Researcher: The binder covers a greasy, phenylalanine-rich helix at the N-terminus of Bm6676 and a neighbouring patch of loop and helix.

The target sequence is: MKLLLFFFFFYQTLSQVLQGNIKLEDVQFAYPVNRNCLVLKGLTMEALKGKMVALVGSSGCGKSTVIQLIERFYDPISGKVMYDNTDVRYLNLYNIRNQIALVSQEPVLFNYSIRENIAYGLNDISQREIEEAAKQANAHDFIMKMKNGYDTVVGENGAHLSGGQKQRIAIARAIARNPTILLLDEATSALDAESEKMVQEALERTCYGRTCIVIAHRLSTIQNSDQILVMNHGAVIEFGTHEELLRFNGLYANLIEMQNLQ

The starting 90-residue minibinder is: SRQKFSKKNLRAFREILKELEEDDEDMTPEEINEIIYSRDPALIQVNHQLIEMIMEDEELRNKFENGELTEAELYAAYYYYVDELIEEAN

Structure prediction before any mutation:
């Protein structure tokens, strides 16, 4: 009976469509290379279906580690990482990862065309779908201004792209997968005001209808989030909207004041 | 999608199946998953591949969907398909 029940459990998760609720419950974690140094020290957080959650805090407070645990590159030492109230250890990892997309802080574009970069890892995606993803990411217009359009070869040996253009192509790549969950590590490089606006519009459009967790560095991203989680020393110490956290006048308010002094 | 696995991992998964079959104690799905995961997290992917192969077998899929698949038949199916994967691993 035990193997049949186990098979039943896994069969139920093989094609499960996630609703998109993510919860970390009392998570302790240290990387294998330094097990004596806890990075997460009893972290509890939640990202509700269809909401945008910003992670804020100083460098080294555990923000990227949260992303890696959600992708299950590691498991916690204690506590749980859950999708729709089910511990990720019991879920079909292939099915879950197909519903998650990551946009890293420094997106890597391969030495392929823009078309191939957006379609990376996908079978049977049409040019129409590639263009729609690019339009949602505010990338279509600059791509069409290039001599070779979507056939433009990019990456280390290809055409030079600005940081904002690379980020929007990476957002298009994420959209093309049609994920339920979007994980975003915002680039810290300076963008001009127009590029920042284009990226912000792409992020807002991309996050609509999806659960988004953003390691946020830009004030516009933080302010537009449905919930802000303020991390310190491996735990969430404050949470709320921008206005609620300012009225609370704690660590968040100090972080915002320091950015605004200049 | 079909992954390639090492003979070492396939044999390790087969050993877990034998341990489960020989152990008379009841286990929850969570306990079985922990045994697999603690041995090597990569073995979870072996299980996913085997489930796909079992569900592609029309006779086994029909028995499963009708609630007619027995524990013994499921062990036999797991052994059959893990052995096929071992034979393919060169």
């Amino acid at each position: 009976m035990k193997l049949l029940l186990f098979f039943f459990f896994f069969y139920q998760t093989l094609s499960q469509v996630l609703q998109g609720n993510i919860k970390l419950e009392d998570v302790q974690f240290a990387y294998p290379v330094n097990r004596n140094c806890l990075v997460l020290k009893g972290l509890t957080m939640e990202a509700l279906k269809g909401k945008m959650v910003a992670l804020v805090g100083s460098s080294g407070c555990g923000k990227s580690t949260v992303i890696q645990l959600i992708e299950r590159f590691y498991d916690p030492i204690s506590g749980k990482v859950m999708y729709d109230n089910t511990d990720v250890r019991y879920l079909n990892l292939y099915n879950i990862r197909n519903q998650i997309a990551l946009v890293s802080q420094e997106p890597v574009l391969f030495n392929y065309s823009i078309r191939e970069n957006i379609a990376y890892g996908l079978n049977d995606i049409s040019q129409r779908e590639i263009e729609e993803a690019a339009k949602q990411a505010n990338a279509h217009d600059f791509i069409m201004k290039m001599k070779n359009g979507y056939d433009t070869v990019v990456g280390e040996n290809g055409a030079h792209l600005s940081g904002g253009q690379k980020q929007r192509i990476a957002i298009a790549r994420a959209i093309a997968r049609n994920p339920t969950i979007l994980l975003l590590d915002e680039a810290t490089s300076a963008l001009d005001a127009e590029s920042e606006k284009m990226v912000q519009e792409a992020l807002e459009r991309t996050c609509y209808g999806r659960t988004c967790i953003v390691i946020a560095h830009r004030l516009s991203t933080i302010q537009n989030s449905d919930q802000i989680l303020v991390m310190n020393h491996g735990a969430v110490i404050e949470f709320g909207t921008h206005e609620e956290l300012l009225r609370f006048n704690g660590l968040y308010a100090n972080l915002i004041e320091m950015q605004n002094l200049q | 999608s079909r992954q390639k696995f090492s003979k070492k991992n396939l044999r390790a998964f087969r050993e877990i199946l034998k341990e489960l079959e020989e152990d008379d104690e009841d286990m929850t799905p969570e306990e079985i998953n922990e045994i697999i995961y603690s041995r090597d997290p990569a073995l979870i992917q072996v299980n996913h591949q085997l489930i796909e192969m079992i569900m592609e077998d029309e006779e086994l899929r029909n028995k499963f969907e009708n609630g007619e698949l027995t524990e013994a038949e499921l062990y036999a199916a797991y052994y059959y398909y893990v052995d096929e994967l071992i034979e393919e691993a060169n």

Modeller: All structures and effects here come from computation, not from experiment. Each design is compared with the parent, the best one so far.

Researcher: The first design combines Ser1Gln, Gln45Met, Met55Phe and Phe64Met. Ser1 and Gln45 graze the target near Tyr94, Met55 meets target Phe7 and Tyr11, and Phe64 meets those and Phe8. What happens?

Modeller: Predicted binding is reduced, and the pose is uncertain. Disturbed aromatic packing is plausible, but no substitution can be singled out.

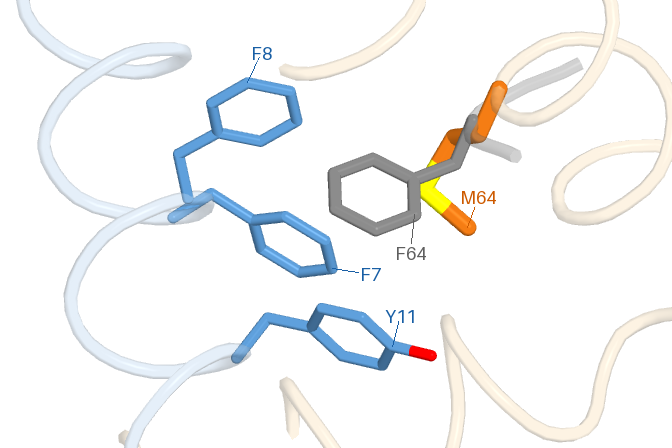
Phe64Met, overlaid on the parent's pose, by target Phe7, Phe8 and Tyr11, with old side chains gray, new ones orange and target residues blue. These views use one predicted model apiece and draw its polar contacts as dashes; some don't hold up in repeat predictions, and the text doesn't count them.

Researcher: What about Tyr37Phe? This helix 2 tyrosine hydrogen-bonds to target Asp75.

Modeller: Predicted binding is essentially unchanged. The pose is unreliable, but phenylalanine lacks the hydroxyl, so that bond may matter little.

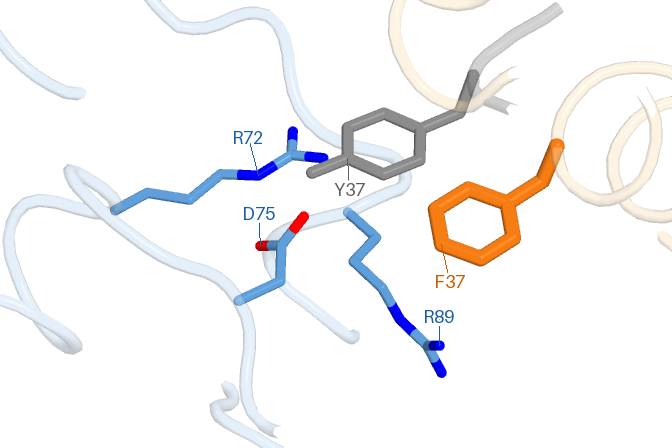
Tyr37Phe near target Arg72, Asp75 and Arg89.

Researcher: Next are Leu20Phe, Glu30Lys, Ile32Thr and Leu74Phe. Leu20 makes a backbone hydrogen bond with target Lys2, and Glu30 touches target Tyr90. Ile32 meets target Lys2 and Phe6, and Leu74 meets target Leu3, Leu4 and Phe7.

Modeller: Together they leave predicted binding reduced, without a dependable pose. Crowding at 74 or lost hydrophobic surface at 32 could contribute.

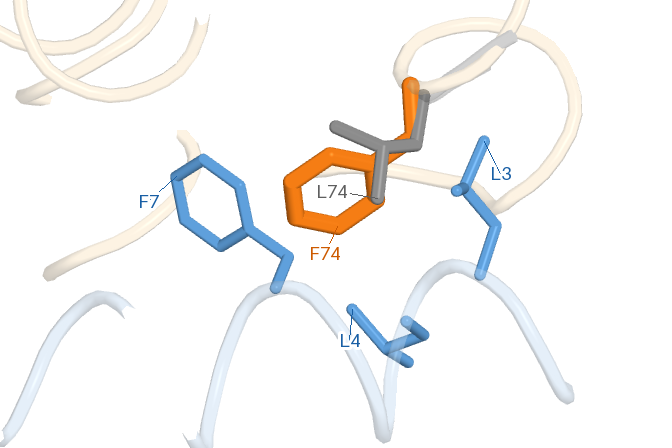
Leu74Phe beside target Leu3, Leu4 and Phe7.

Researcher: And Leu74Val alone, at that same helix 5 position?

Modeller: Predicted binding is about unchanged. A smaller hydrophobic side chain seems tolerated, though its placement is uncertain.

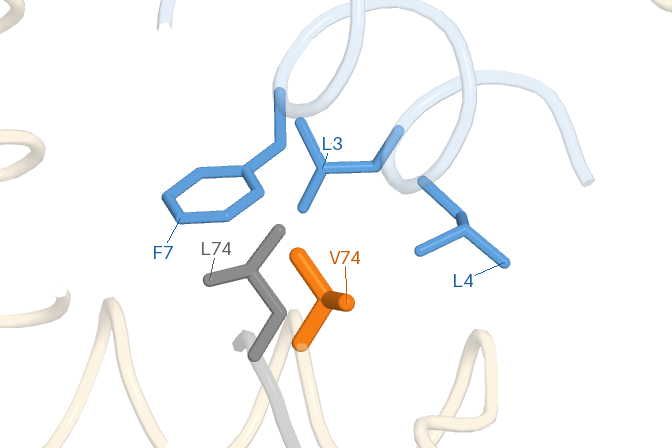
Leu74Val beside target Leu3, Leu4 and Phe7.

Researcher: Asn47 in helix 3 rests against target Phe6. How does Asn47Asp fare?

Modeller: It leaves predicted binding effectively unchanged. Aspartate keeps the contact, probably because its shape is so similar.

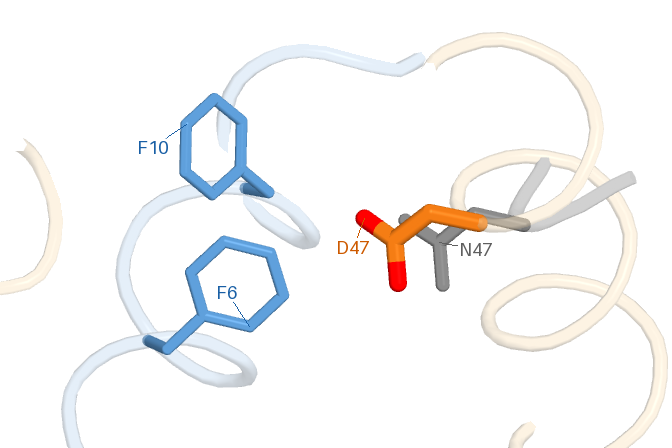
Asn47Asp near target Phe6 and Phe10.

Researcher: Its neighbour His48 touches target Phe10 and Asn92. What does His48Val do?

Modeller: Predicted binding is more or less unchanged. Valine keeps Asn92 but loses Phe10, suggesting that histidine gains little from that ring.

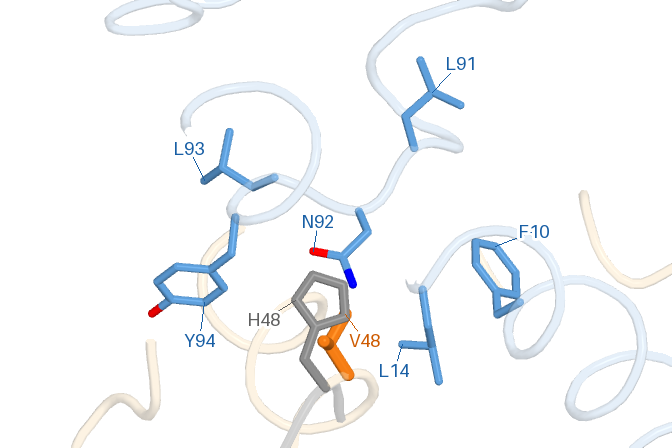
His48Val among target Phe10, Leu14 and Leu91 through Tyr94.

Researcher: Now Leu20His, Tyr37Gln, Phe64Leu and Leu69Met. Leu20 bonds to target Lys2, Tyr37 to target Asp75, Phe64 sits against the target's aromatic helix, and Leu69 brushes target Leu4.

Modeller: Here predicted binding is reduced, and the complex cannot be placed reliably. Both losing designs that replace Phe64 hint that its ring matters, but neither isolates it.

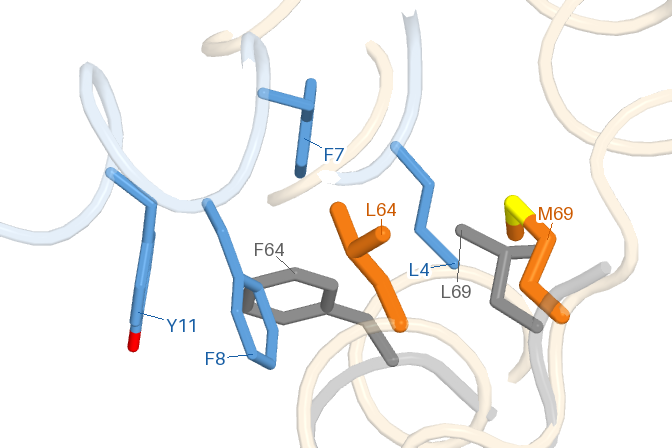
Phe64Leu and Leu69Met, overlaid on the parent's pose, by target Leu4, Phe7, Phe8 and Tyr11.

Researcher: Asp23, in a loop, makes a backbone hydrogen bond with target Lys2. What of Asp23Glu?

Modeller: Predicted binding is practically unchanged. The bond persists, as expected for a backbone interaction, and binder Glu71 adds packing against target Leu4.

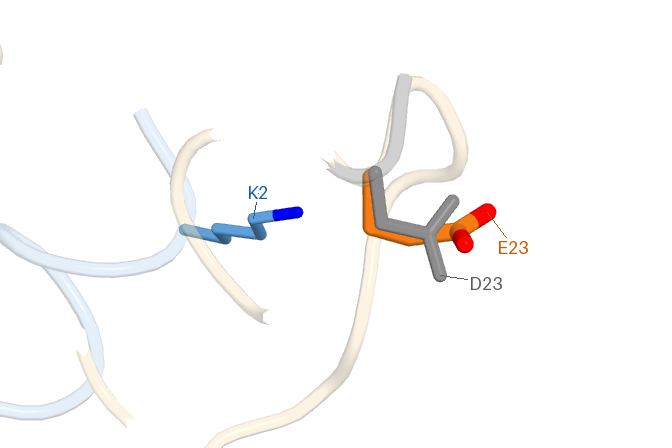
Asp23Glu by target Lys2, with the old binder overlaid on the new pose.

Researcher: Does Asp23Leu, which removes the charge beside that lysine, differ?

Modeller: Predicted binding is again roughly unchanged. The pose is doubtful, but the charge appears dispensable.

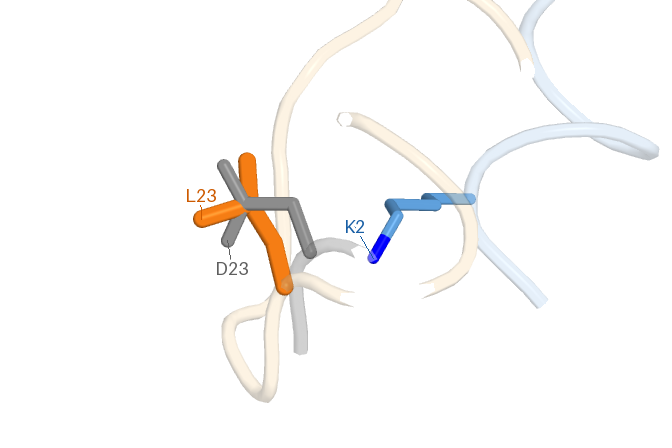
Asp23Leu by target Lys2.

Researcher: What about His48Phe, where histidine touches target Phe10 and Asn92?

Modeller: Predicted binding is greatly improved, and this becomes the parent. Phe48 keeps both contacts and adds target Leu14, Tyr90 and Leu91, bridging the helix and loop. A large nonpolar ring probably fills this hollow better than polar histidine or short valine. The gain comes despite binder Tyr37 losing its bond to target Asp75, and binder Ile51 its contact with Leu14.

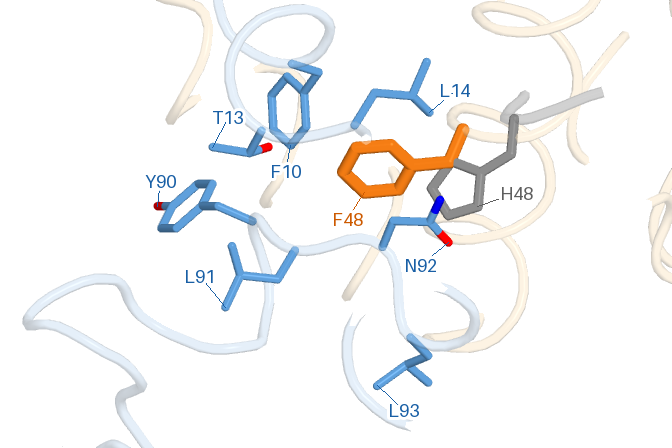
His48Phe among target Phe10, Thr13, Leu14 and Tyr90 through Leu93.

Researcher: From that parent come Ala12Leu, Phe48Tyr, Ile51Val and Tyr75Phe. Ala12 has no steady contact, Phe48 fills the hollow, Ile51 meets target Phe7, Phe10 and Tyr11, and Tyr75 meets target Leu3.

Modeller: Predicted binding is reduced. Tyr48 hydrogen-bonds to target Thr13 and the Tyr90 backbone, while Val51 and Phe75 keep their partners, so the contacts offer no clear explanation. Burying a hydroxyl may cost more than its bonds repay, but that effect is not isolated.

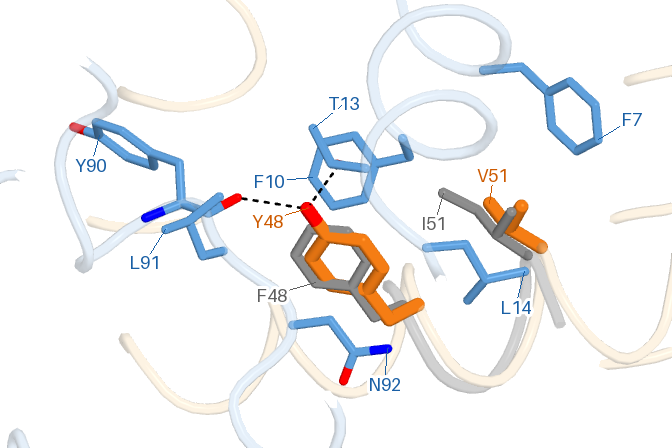
Phe48Tyr and Ile51Val among target Phe7, Phe10, Thr13, Leu14 and Tyr90 through Asn92.

Researcher: Consider Asp23Leu, Asn33Val, Met55Ala and Glu71His. Asp23 bonds to target Lys2, Asn33 touches target Phe10 and Tyr90 and bonds to the Arg89 backbone, and Met55 covers target Phe7 and Tyr11. Glu71 hydrogen-bonds to the target backbone from Met1 to Leu4.

Modeller: With these, predicted binding is reduced. Of those backbone bonds, His71 keeps only the one to Met1. Ala55 hardly reaches Tyr11, and Val33 loses the Arg89 bond. A carboxylate suits the exposed amides at the start of a helix, so losing that cap is a plausible cause, as is the lost methionine packing.

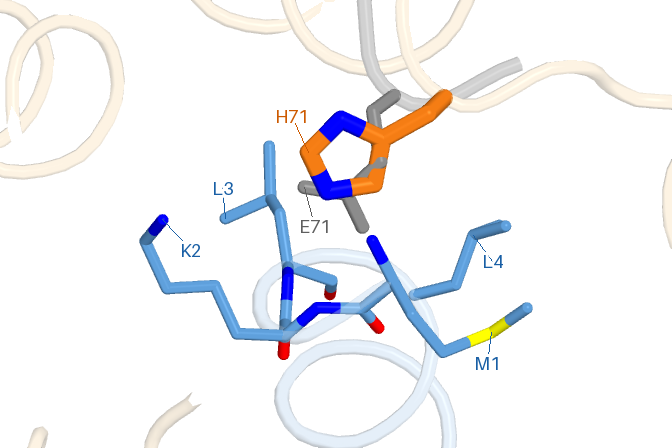
Glu71His by target Met1, Lys2, Leu3 and Leu4.

Researcher: Then Ser1Met, Asp23Gln, Asn33Thr and Leu74Val? Ser1 skims target Tyr94, Asp23 bonds to target Lys2, Asn33 lies by target Phe10, Arg89 and Tyr90, and Leu74 meets target Leu3, Leu4 and Phe7.

Modeller: Predicted binding is improved, and all four substitutions pass into the new parent. Binder Met1 has no steady contact, Gln23 keeps its bond, Thr33 loses the Arg89 bond and Val74 loses Phe7. Elsewhere, binder Leu17 reaches target Leu3, Ile44 reaches target Phe10, and Tyr37 regains target Asp75. The binder may settle slightly differently, but no single substitution earns the credit.

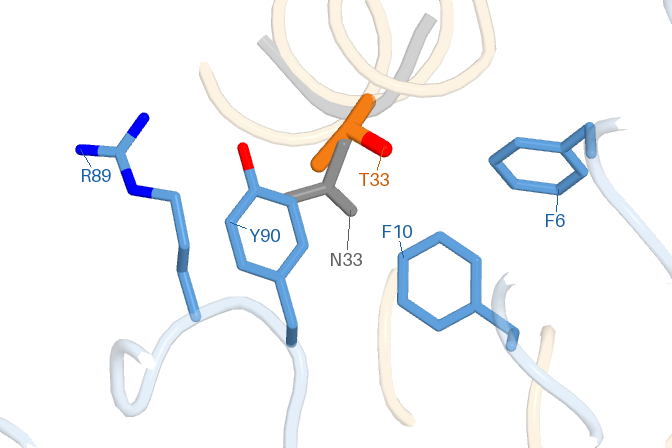
Asn33Thr near target Phe6, Phe10, Arg89 and Tyr90.

Researcher: How about Ile51Leu, Glu52Thr, Leu69Phe and Glu71Leu? Ile51 meets target Phe7, Phe10 and Tyr11, Glu52 grazes target Leu14, Leu69 touches target Leu4, and Glu71 caps the target helix.

Modeller: Predicted binding is sharply reduced. Leu71 still touches target Met1 and Leu3, but its side chain cannot hydrogen-bond. Leu51 trades Tyr11 for Leu14, and Phe69 trades Leu4 for Phe7. The lost cap is the likeliest cause, echoing Glu71His, though other substitutions accompany both.

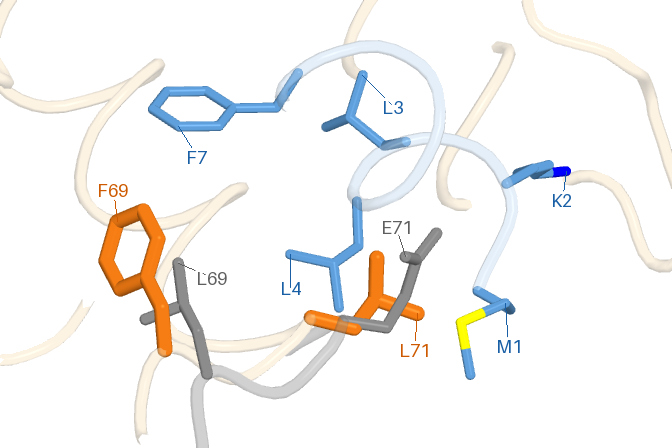
Glu71Leu and Leu69Phe by target Met1 through Leu4 and Phe7.

Researcher: And Gln3Val, Met27Glu, Pro29Met and Tyr78Leu? Gln3 touches target Tyr94, Met27 lies along target Lys2, Pro29 nestles against target Leu5, Phe6 and Phe9, and Tyr78 meets target Leu3 and Phe7.

Modeller: Predicted binding is greatly reduced, with no trustworthy pose. Packing may suffer on both flanks of the target helix, but the causes cannot be separated.

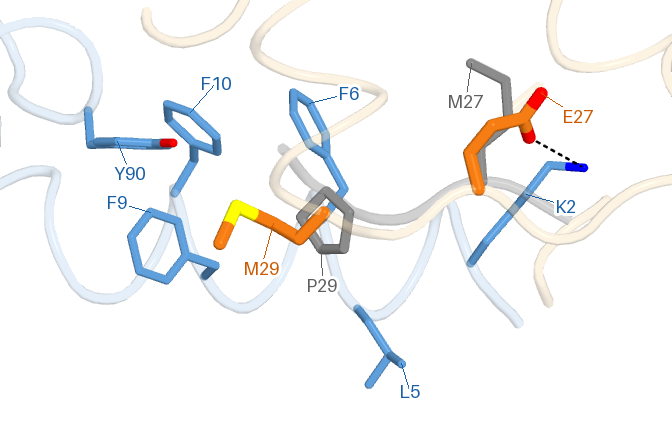
Pro29Met and Met27Glu near target Lys2, Leu5, Phe6, Phe9, Phe10 and Tyr90.

Researcher: Which design is best overall?

Modeller: The one carrying Ser1Met, Asp23Gln, Asn33Thr, His48Phe and Leu74Val. Its predicted binding is greatly improved over the start, and its modelled interface is confident.

Its sequence is: MRQKFSKKNLRAFREILKELEEQDEDMTPEEITEIIYSRDPALIQVNFQLIEMIMEDEELRNKFENGELTEAEVYAAYYYYVDELIEEAN

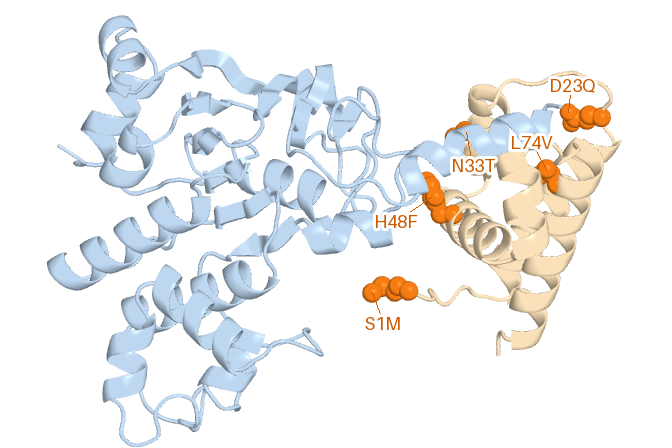
The final complex, with the target pale blue, the binder pale orange and side chains differing from the start as orange spheres.

Researcher: So what does this target want from a binder?

Modeller: The predictions favor a hydrophobic cradle around its N-terminal helix. The clearest preference is phenylalanine at binder position 48, between target Phe10, Leu14 and the Tyr90 to Asn92 loop. On evidence from combined substitutions only, they also favor Glu71 capping the helix, and nonpolar or aromatic packing from Pro29, Ile32, Ile51, Met55, Phe64 and Tyr78. Binder position 23 tolerates varied side chains, while 37 accepts phenylalanine, 47 aspartate and 74 valine. Avoid removing the capping carboxylate, thinning the packing against target Phe7 and Tyr11, or assuming that extra hydrogen bonds in the hollow will improve predicted binding.